The target was an archaeal AsnC/Lrp transcription regulator ligand binding domain-containing protein.

Target sequence: MQALVYIRTEPGKALKLLDAVKKVPGVHVAFATTGRFDIVARIEAADLKTLGDAIVSKIQKLPGVKYTETSLIVA

Starting antibody Fv, with heavy (HC) and light (LC) chains each numbered sequentially: VH: QVQLLESGAVLARPGTSVKISCKASGFNIKYYSIHWVKQRPGQGLEWIGGNDPNNGKIMYDPKFQGRVTITADTSTSTVFMELSSLRSEDTAVYYCARQWATIDHYWGQGTLVTVSS VL: DIQMTQSPSSLSASVGDRVTITCKASQDISDFLSWYQQKPEKAPKSLIYYADNLEDGVPSRFSGSGSGTDYTLTISSLQPEDFATYYCLQDYDDLWTFGGGTKVEIK

Structure prediction before any mutation:
């Protein structure tokens, strides 16, 4: 399954944190963006539990991450 | 409970091979890098190689390229490192360690390999 | 390849001393630097990750600082249990490169 994970960072941290997000297992692509969120990543995981426990919750623990939102890709 | 359990100490002859196992429990090895590190008696830490979980590629330090093979068996959650053509300078402790991105480092207890002439 | 130069290779200190250990990378490693403590016949123990983030359970007398190519581990007031060997590790380029280590000995 695939998802978009939207990441809001502490001010000034987005470009450095982008390098760390690109190392996250299952990340196919990540970009720094403008708007409500600072980084968006497209992530692949075997199932919803893996996406939550092994990937999203660990992204939230990266230093400088304030908030995340996850949208499952349905098409 | 996260655990990396390495196989027991090995006494080997020069010119032979050794295969060390690193059994993972409490996590799915598919979503982590597993790295191997050598430490000779009284010496520093030396990276041997590791995998990239995003593409499955195994990277080796050039110093070990050609003598080391890193493999995994996901059905048993076990990673292996095989070192061939053993010589006396291969006497060392060999650690496996997991990594998630740059933030989640956990180490096995180490495996002593003794190569006697 | 990224080289890591760690200094000093050894030092002698007394309990209560402030200890500073440095690592210099051959290129910018974007804070992809960790600090480890190792006691004899034990596996390395993680102290600091991402340059300046203290691992859970590590005493606050340990701190990391630096950016770019220059990184520092500081022990603000050395304790008896802090006599050990310390290593930095860079993991920016999908390879691991350790510093040469710093042995901290009792004076």
């Amino acid at each position: 399954m695939q998802a978009l994970v939207y990441i809001r960072t502490e001010p000034g941290k987005a470009l450095k944190l982008l390098d760390a997000v690109k190392k996250v297992p299952g990340v196919h692509v990540a970009f720094a963006t403008t708007g409500r969120f600072d980084i968006v990543a497209r992530i692949e995981a075997a199932d919803l539990k893996t996406l939550g426990d092994a990937i999203v919750s660990k992204i939230q623990k990266l230093p400088g991450v304030k908030y995340t939102e996850t949208s499952l890709i349905v098409a | 409970q996260v655990q990396l359990l390495e196989s027991g100490a090995v006494l080997a002859r020069p010119g032979t091979s050794v295969k060390i196992s690193c059994k993972a429990s409490g996590f799915n090895i598919k979503y982590y890098s597993i790295h191997w590190v050598k430490q000779r008696p009284g010496q520093g830490l030396e990276w041997i190689g590791g995998n990239d979980p995003n593409n499955g590629k195994i990277m080796y330090d050039p110093k070990f390229q050609g003598r080391v093979t890193i493999t995994a068996d996901t059905s048993t959650s076990t990673v292996f490192m095989e070192l061939s053509s053993l010589r006396s300078e291969d006497t060392a402790v060999y650690y496996c360690a997991r990594q998630w991105a740059t933030i989640d480092h956990y180490w096995g207890q180490g495996t002593l390999v003794t190569v006697s002439s | 390849d990224i080289q890591m130069t760690q200094s000093p290779s050894s030092l002698s200190a007394s309990v209560g001393d402030r200890v500073t250990i440095t690592c210099k990378a051959s290129q910018d490693i974007s804070d992809f630097l960790s600090w480890y403590q190792q006691k004899p016949e034990k596996a390395p123990k993680s102290l600091i990750y991402y340059a300046d983030n203290l691992e859970d359970g590590v005493p606050s007398r340990f701190s990391g600082s630096g950016s770019g190519t220059d990184y520092t581990l500081t022990i603000s007031s050395l304790q008896p249990e802090d006599f050990a060997t310390y290593y930095c590790l860079q993991d920016y380029d999908d390879l691991w490169t350790f510093g040469g280590g710093t042995k901290v000995e009792i004076k």

None of these antibodies was made or assayed, so every structure and binding effect is a prediction.

The first round tried HC Y31T, which ranked worse than the starting design. In CDR-H1, Tyr31 had rested against the target's Pro25 and Thr50, which the shorter threonine only grazed. HC Asn54 also lost its hydrogen bonds to the target backbone, and gains around CDR-H3 evidently did not compensate.

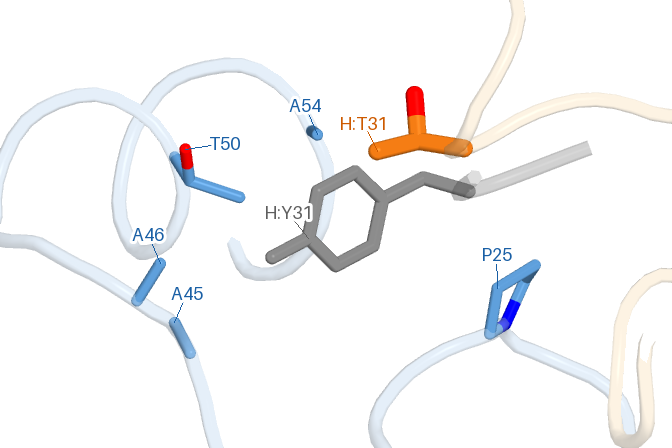
HC Y31T near target Pro25 and Thr50, with the old side chain gray, the new one orange and target residues blue. The close-ups each come from a single predicted structure, whose polar contacts are dashed; the text goes by what most predictions agree on, which may be fewer bonds.

With LC Y92K, predicted affinity fell. Tyr92, in CDR-L3, had made a backbone hydrogen bond to target Lys23, whereas the new lysine hardly reached that residue. Placing one positive charge near another may have unsettled the loop.

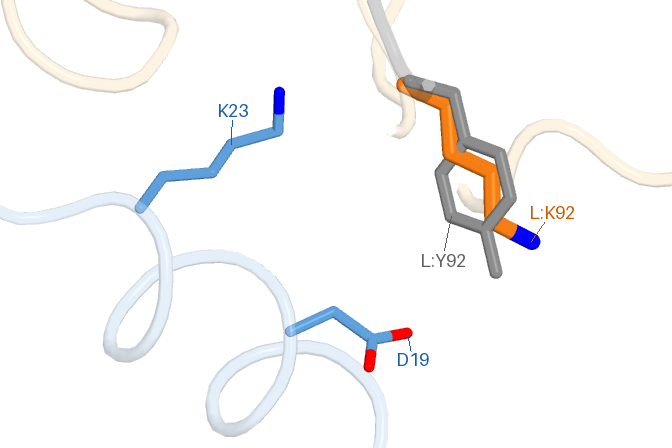
LC Y92K beside target Asp19 and Lys23.

LC F32G was predicted to be very damaging. The CDR-L1 phenylalanine had covered Asp19, Ala20 and Lys23 on a target helix, and with glycine the complex could not be modelled reliably. Removing the side chain probably left a gap and loosened the loop.

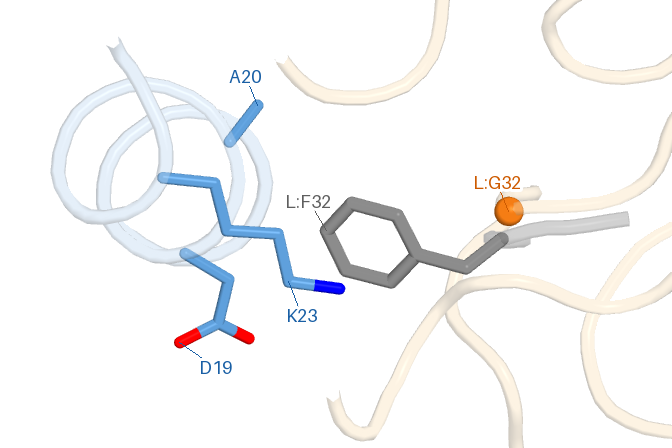
LC F32G facing target Asp19, Ala20 and Lys23.

Round four combined HC N54G and HC A101N, and ranked far worse. Asn54 in CDR-H2 had hydrogen-bonded to the backbone of target Val24 and Gly26, while Ala101 in CDR-H3 had nestled against target Lys23 and Val24. No dependable binding position emerged, and either edit could have been responsible.

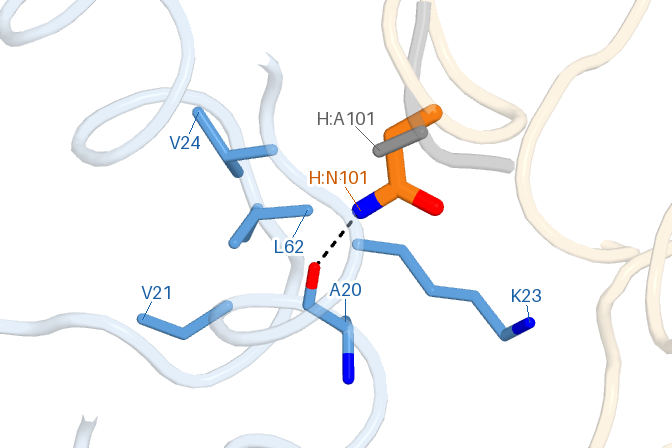
HC A101N near target Lys23, Val24 and Leu62.

Predicted binding was sharply reduced by LC N53L. Asn53, in CDR-L2, had lain against target Pro63. Leucine might seem a natural partner for proline, but the variant's placement on the target was uncertain.

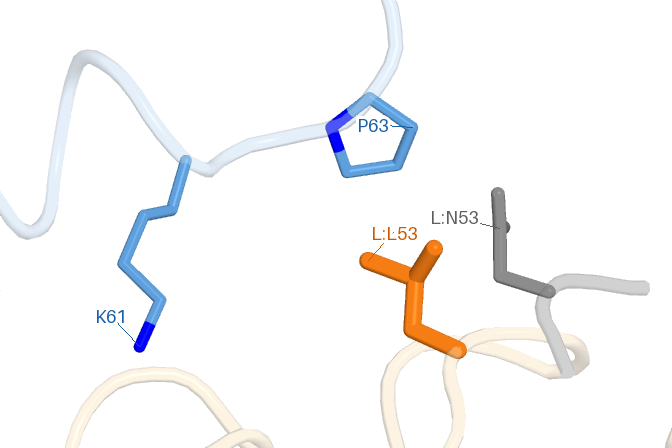
LC N53L near target Lys61 and Pro63.

LC N53D also ranked far worse. Aspartate kept nearly the shape that had touched target Pro63 but added a charge, and again no credible complex resulted. Together, these rounds suggested a preference for a neutral polar side chain, though the original contact did not explain such sensitivity.

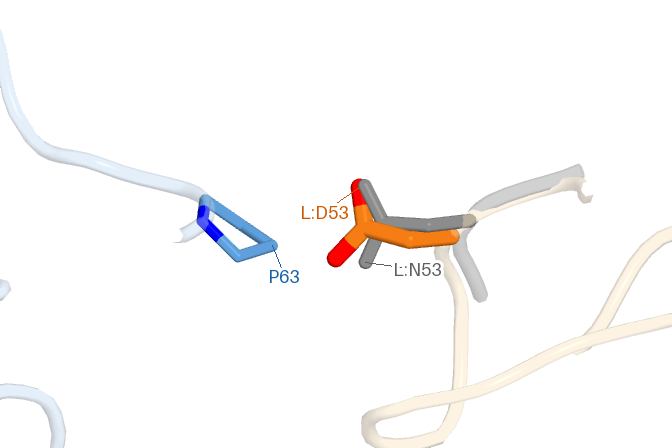
LC N53D beside target Pro63.

Next came HC Y31F with HC N54D, and predicted affinity was much lower. The first edit removed a hydroxyl from the ring beside target Pro25 and Thr50. The second removed an amide able to donate hydrogen bonds to the target backbone. That loss was a plausible cause, but the unreliable model of the pair could not establish it.

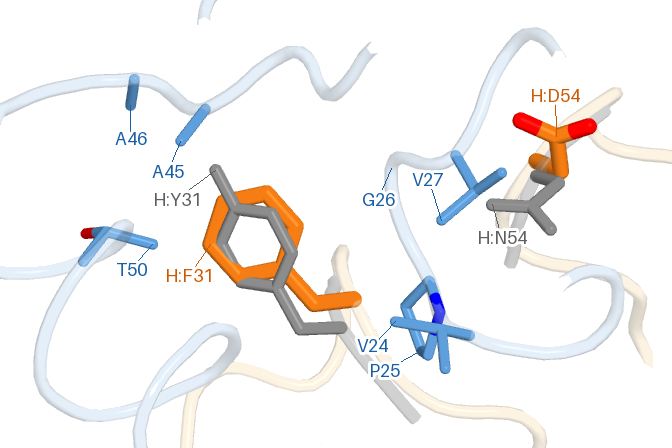
HC Y31F and HC N54D laid onto the earlier design's pose, near target Val24, Pro25, Gly26 and Thr50.

LC F32I was predicted to be tolerated, ranking about level with the incumbent, which stayed in place. Isoleucine retained phenylalanine's contacts with target Asp19 and Lys23 but missed Ala20, which HC Thr102 now touched. Other contacts came and went, and an aromatic ring appeared to be dispensable here.

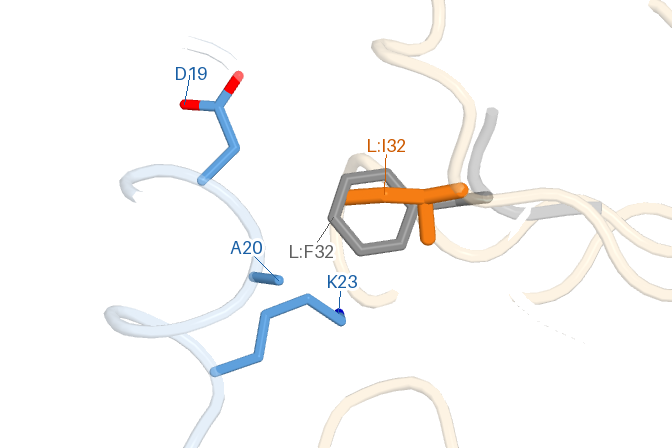
LC F32I facing target Asp19, Ala20 and Lys23.

Round nine paired HC D52N with LC Y50F, and predicted binding improved. HC residue 52 had no lasting target contact in either form. In CDR-L2, Phe50 kept tyrosine's contact with target Pro63 and added Lys16, while HC Trp100 reached target Leu62. Shedding the hydroxyl may have suited this largely nonpolar surface, although neither edit was tried alone. Both entered the new incumbent.

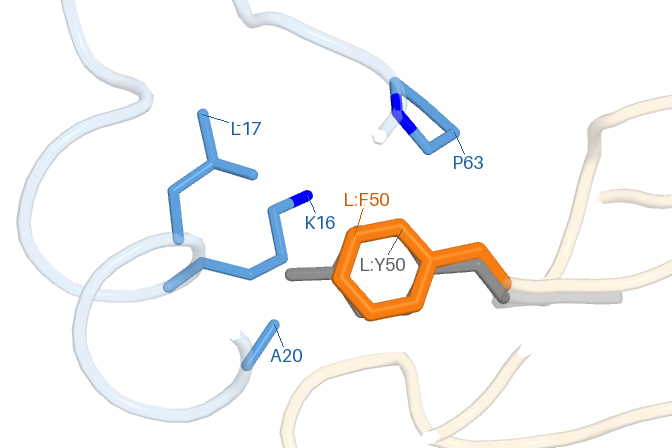
LC Y50F among target Lys16, Leu17, Ala20 and Pro63.

On that background, LC F32Q was predicted to be advantageous and was carried forward. Where phenylalanine had only packed against the helix, glutamine hydrogen-bonded to target Lys23. LC Ser30 also gained a hydrogen bond to target Asp19, and LC Phe50 reached Leu17, though HC Trp100 lost Ile55. An amide probably suited the charged surroundings while keeping the reach that glycine lacked.

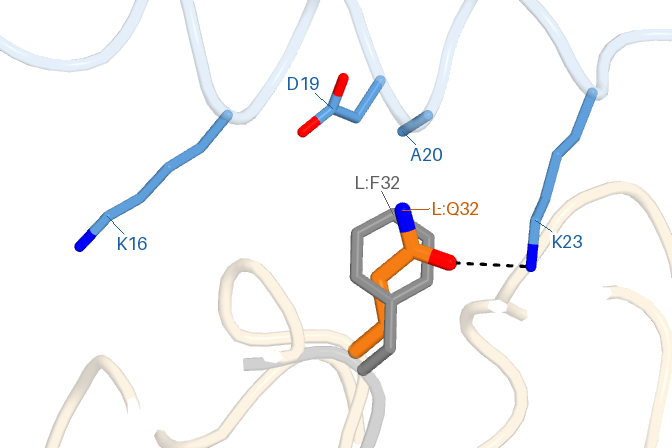
LC F32Q near target Lys16, Asp19, Ala20 and Lys23.

HC Y31R together with LC D93K ranked far worse than the incumbent. Arginine replaced the ring against target Pro25 and Thr50, while Asp93 in CDR-L3 had made no regular contact. The variant could not be placed with confidence. Both edits added positive charge toward a lysine-rich surface, a possible liability, but their effects could not be separated.

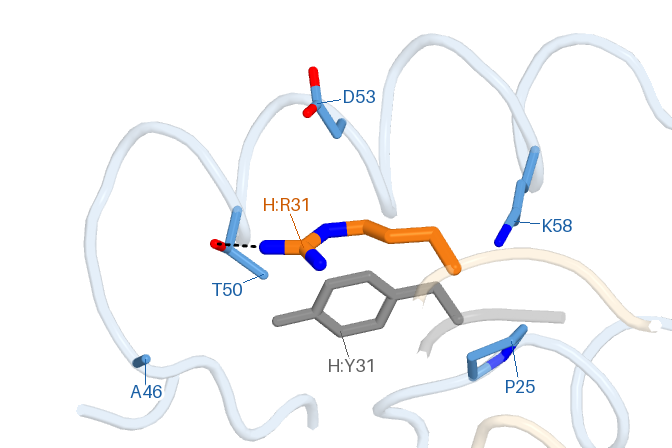
HC Y31R near target Pro25, Thr50, Asp53 and Lys58.

Predicted affinity fell steeply with HC W100D. The CDR-H3 tryptophan had spanned target Val24, Pro25, Lys58, Ile59 and Leu62. Aspartate kept only Lys58, forming a salt bridge with it, and LC Gln32 lost its hydrogen bond to Lys23. New charge pairs apparently could not replace a large ring covering a hydrophobic patch.

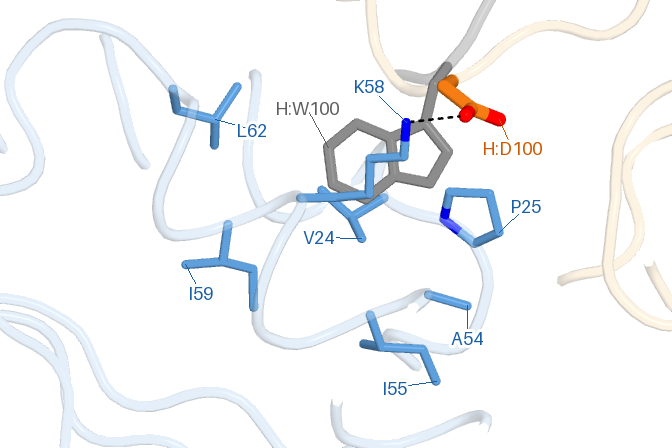
HC W100D facing target Val24, Pro25, Lys58, Ile59 and Leu62.

The pairing of HC Y32D and LC F50I was predicted to be highly damaging. Tyr32 in CDR-H1 had only brushed target Lys58, but Phe50 had lain across target Lys16, Leu17, Ala20 and Pro63. Branched isoleucine may have covered that surface poorly, though without a trustworthy complex neither edit could be singled out.

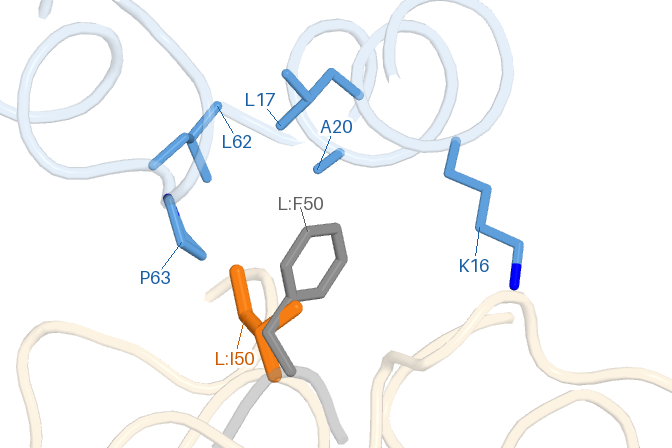
LC F50I among target Lys16, Leu17, Ala20 and Pro63.

HC A101L ranked far worse. Like alanine, leucine touched target Lys23 and Val24, but the surrounding interface shifted. LC Ser30 lost target Asp19, LC Tyr49 lost Pro63, and HC Arg98 came close to the similarly charged Lys58. The extra bulk seemed to have levered the antibody out of position.

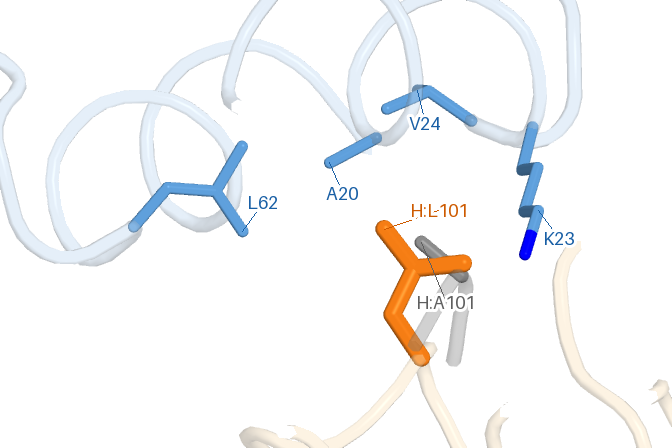
HC A101L beside target Ala20, Lys23, Val24 and Leu62.

Combining HC N54V with LC Y92Q greatly reduced predicted binding, and no convincing arrangement was found. Valine's side chain could not reproduce Asn54's hydrogen bonds to the backbone of target Val24 and Gly26, and glutamine removed a ring that now rested on target Asp19. Either loss may have mattered.

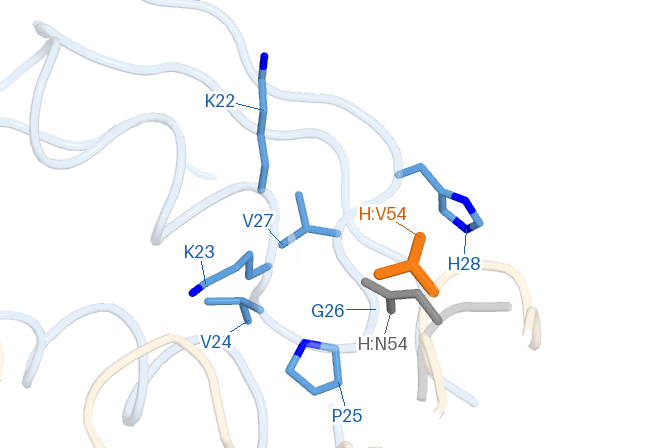
HC N54V beside target Val24, Pro25 and Gly26.

With HC H105F, predicted affinity rose, and the variant became the incumbent. Neither histidine nor phenylalanine at this CDR-H3 position held a contact with the target. Elsewhere, HC Tyr31 gained target Ala54 and HC Tyr32 formed a hydrogen bond to target Lys58. The benefit was presumably indirect, perhaps through better support of the heavy-chain loops.

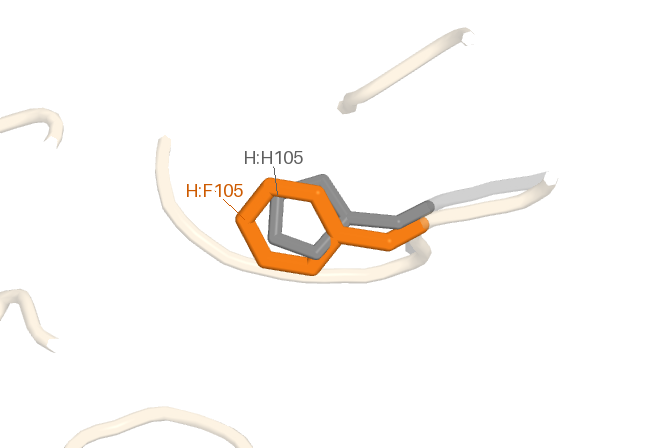
HC H105F, with no target residue close enough to be drawn.

LC Y92F left predicted binding essentially unchanged, so the incumbent kept its tyrosine. Both rings lay against target Asp19. Given the earlier result with lysine, the ring appeared to matter more than its hydroxyl.

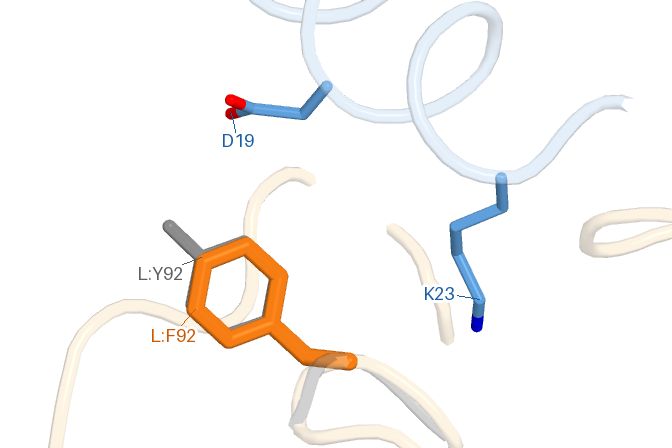
LC Y92F near target Asp19 and Lys23.

HC W100I with HC D104E ranked far worse. Isoleucine retained target Pro25 and Lys58 but gave up tryptophan's contacts with Val24, Ile59 and Leu62. Glutamate kept the CDR-H3 salt bridge to Lys58 and added one to target Lys61, while LC Asp91 lost its bridge to Lys23. The smaller hydrophobic footprint was the likelier cause, in line with W100D, although the paired edits left this unproven.

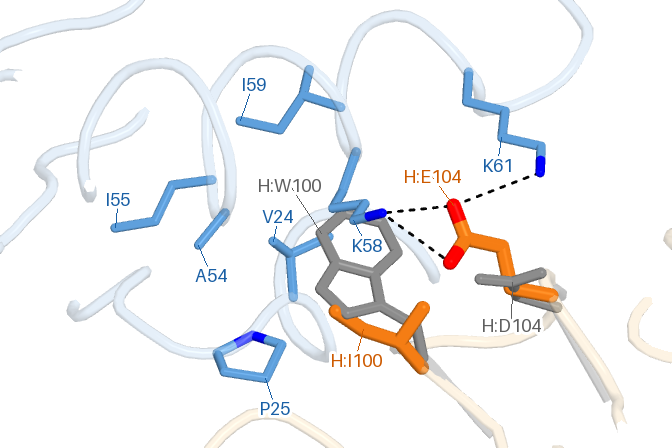
HC W100I and HC D104E near target Val24, Pro25, Lys58, Ile59 and Lys61.

The best design overall came from round sixteen and carried HC D52N, HC H105F, LC F32Q and LC Y50F. It ranked far better than the start, with a confidently predicted interface.

Final sequence: VH: QVQLLESGAVLARPGTSVKISCKASGFNIKYYSIHWVKQRPGQGLEWIGGNNPNNGKIMYDPKFQGRVTITADTSTSTVFMELSSLRSEDTAVYYCARQWATIDFYWGQGTLVTVSS VL: DIQMTQSPSSLSASVGDRVTITCKASQDISDQLSWYQQKPEKAPKSLIYFADNLEDGVPSRFSGSGSGTDYTLTISSLQPEDFATYYCLQDYDDLWTFGGGTKVEIK

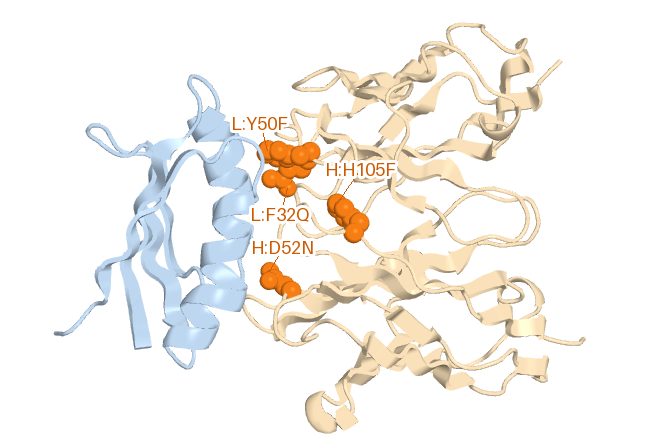
The final complex, with the target pale blue, the binder pale orange and side chains that differ from the start as orange spheres.

For this target, the predictions favored nonpolar packing ringed by polar partners for its lysines. HC Trp100 supplied a large aromatic over target Val24, Pro25, Ile59 and Leu62, with a small HC Ala101 beside it and HC Ile103 against Leu62. LC Phe50 covered target Leu17, Ala20 and Pro63, with LC Tyr49 and a neutral, polar LC Asn53 also meeting that proline. Rings were preferred at HC 31, against target Pro25 and Thr50, and at LC 92, against Asp19. HC Asn54 bonded to the target backbone, though it was only ever replaced in paired edits.

Each main target lysine had an acidic partner: LC Asp31 for Lys16, LC Asp91 for Lys23 and HC Asp104 for Lys58. LC Gln32 and HC Tyr32 added hydrogen bonds to the latter two, and phenylalanine was favored away from the contact surface at HC 105. The predictions argued against shrinking HC Trp100 or HC Tyr31, enlarging HC Ala101, stripping the side chain from LC 32, putting leucine or aspartate at LC 53, and bringing positive charge near the target's lysines.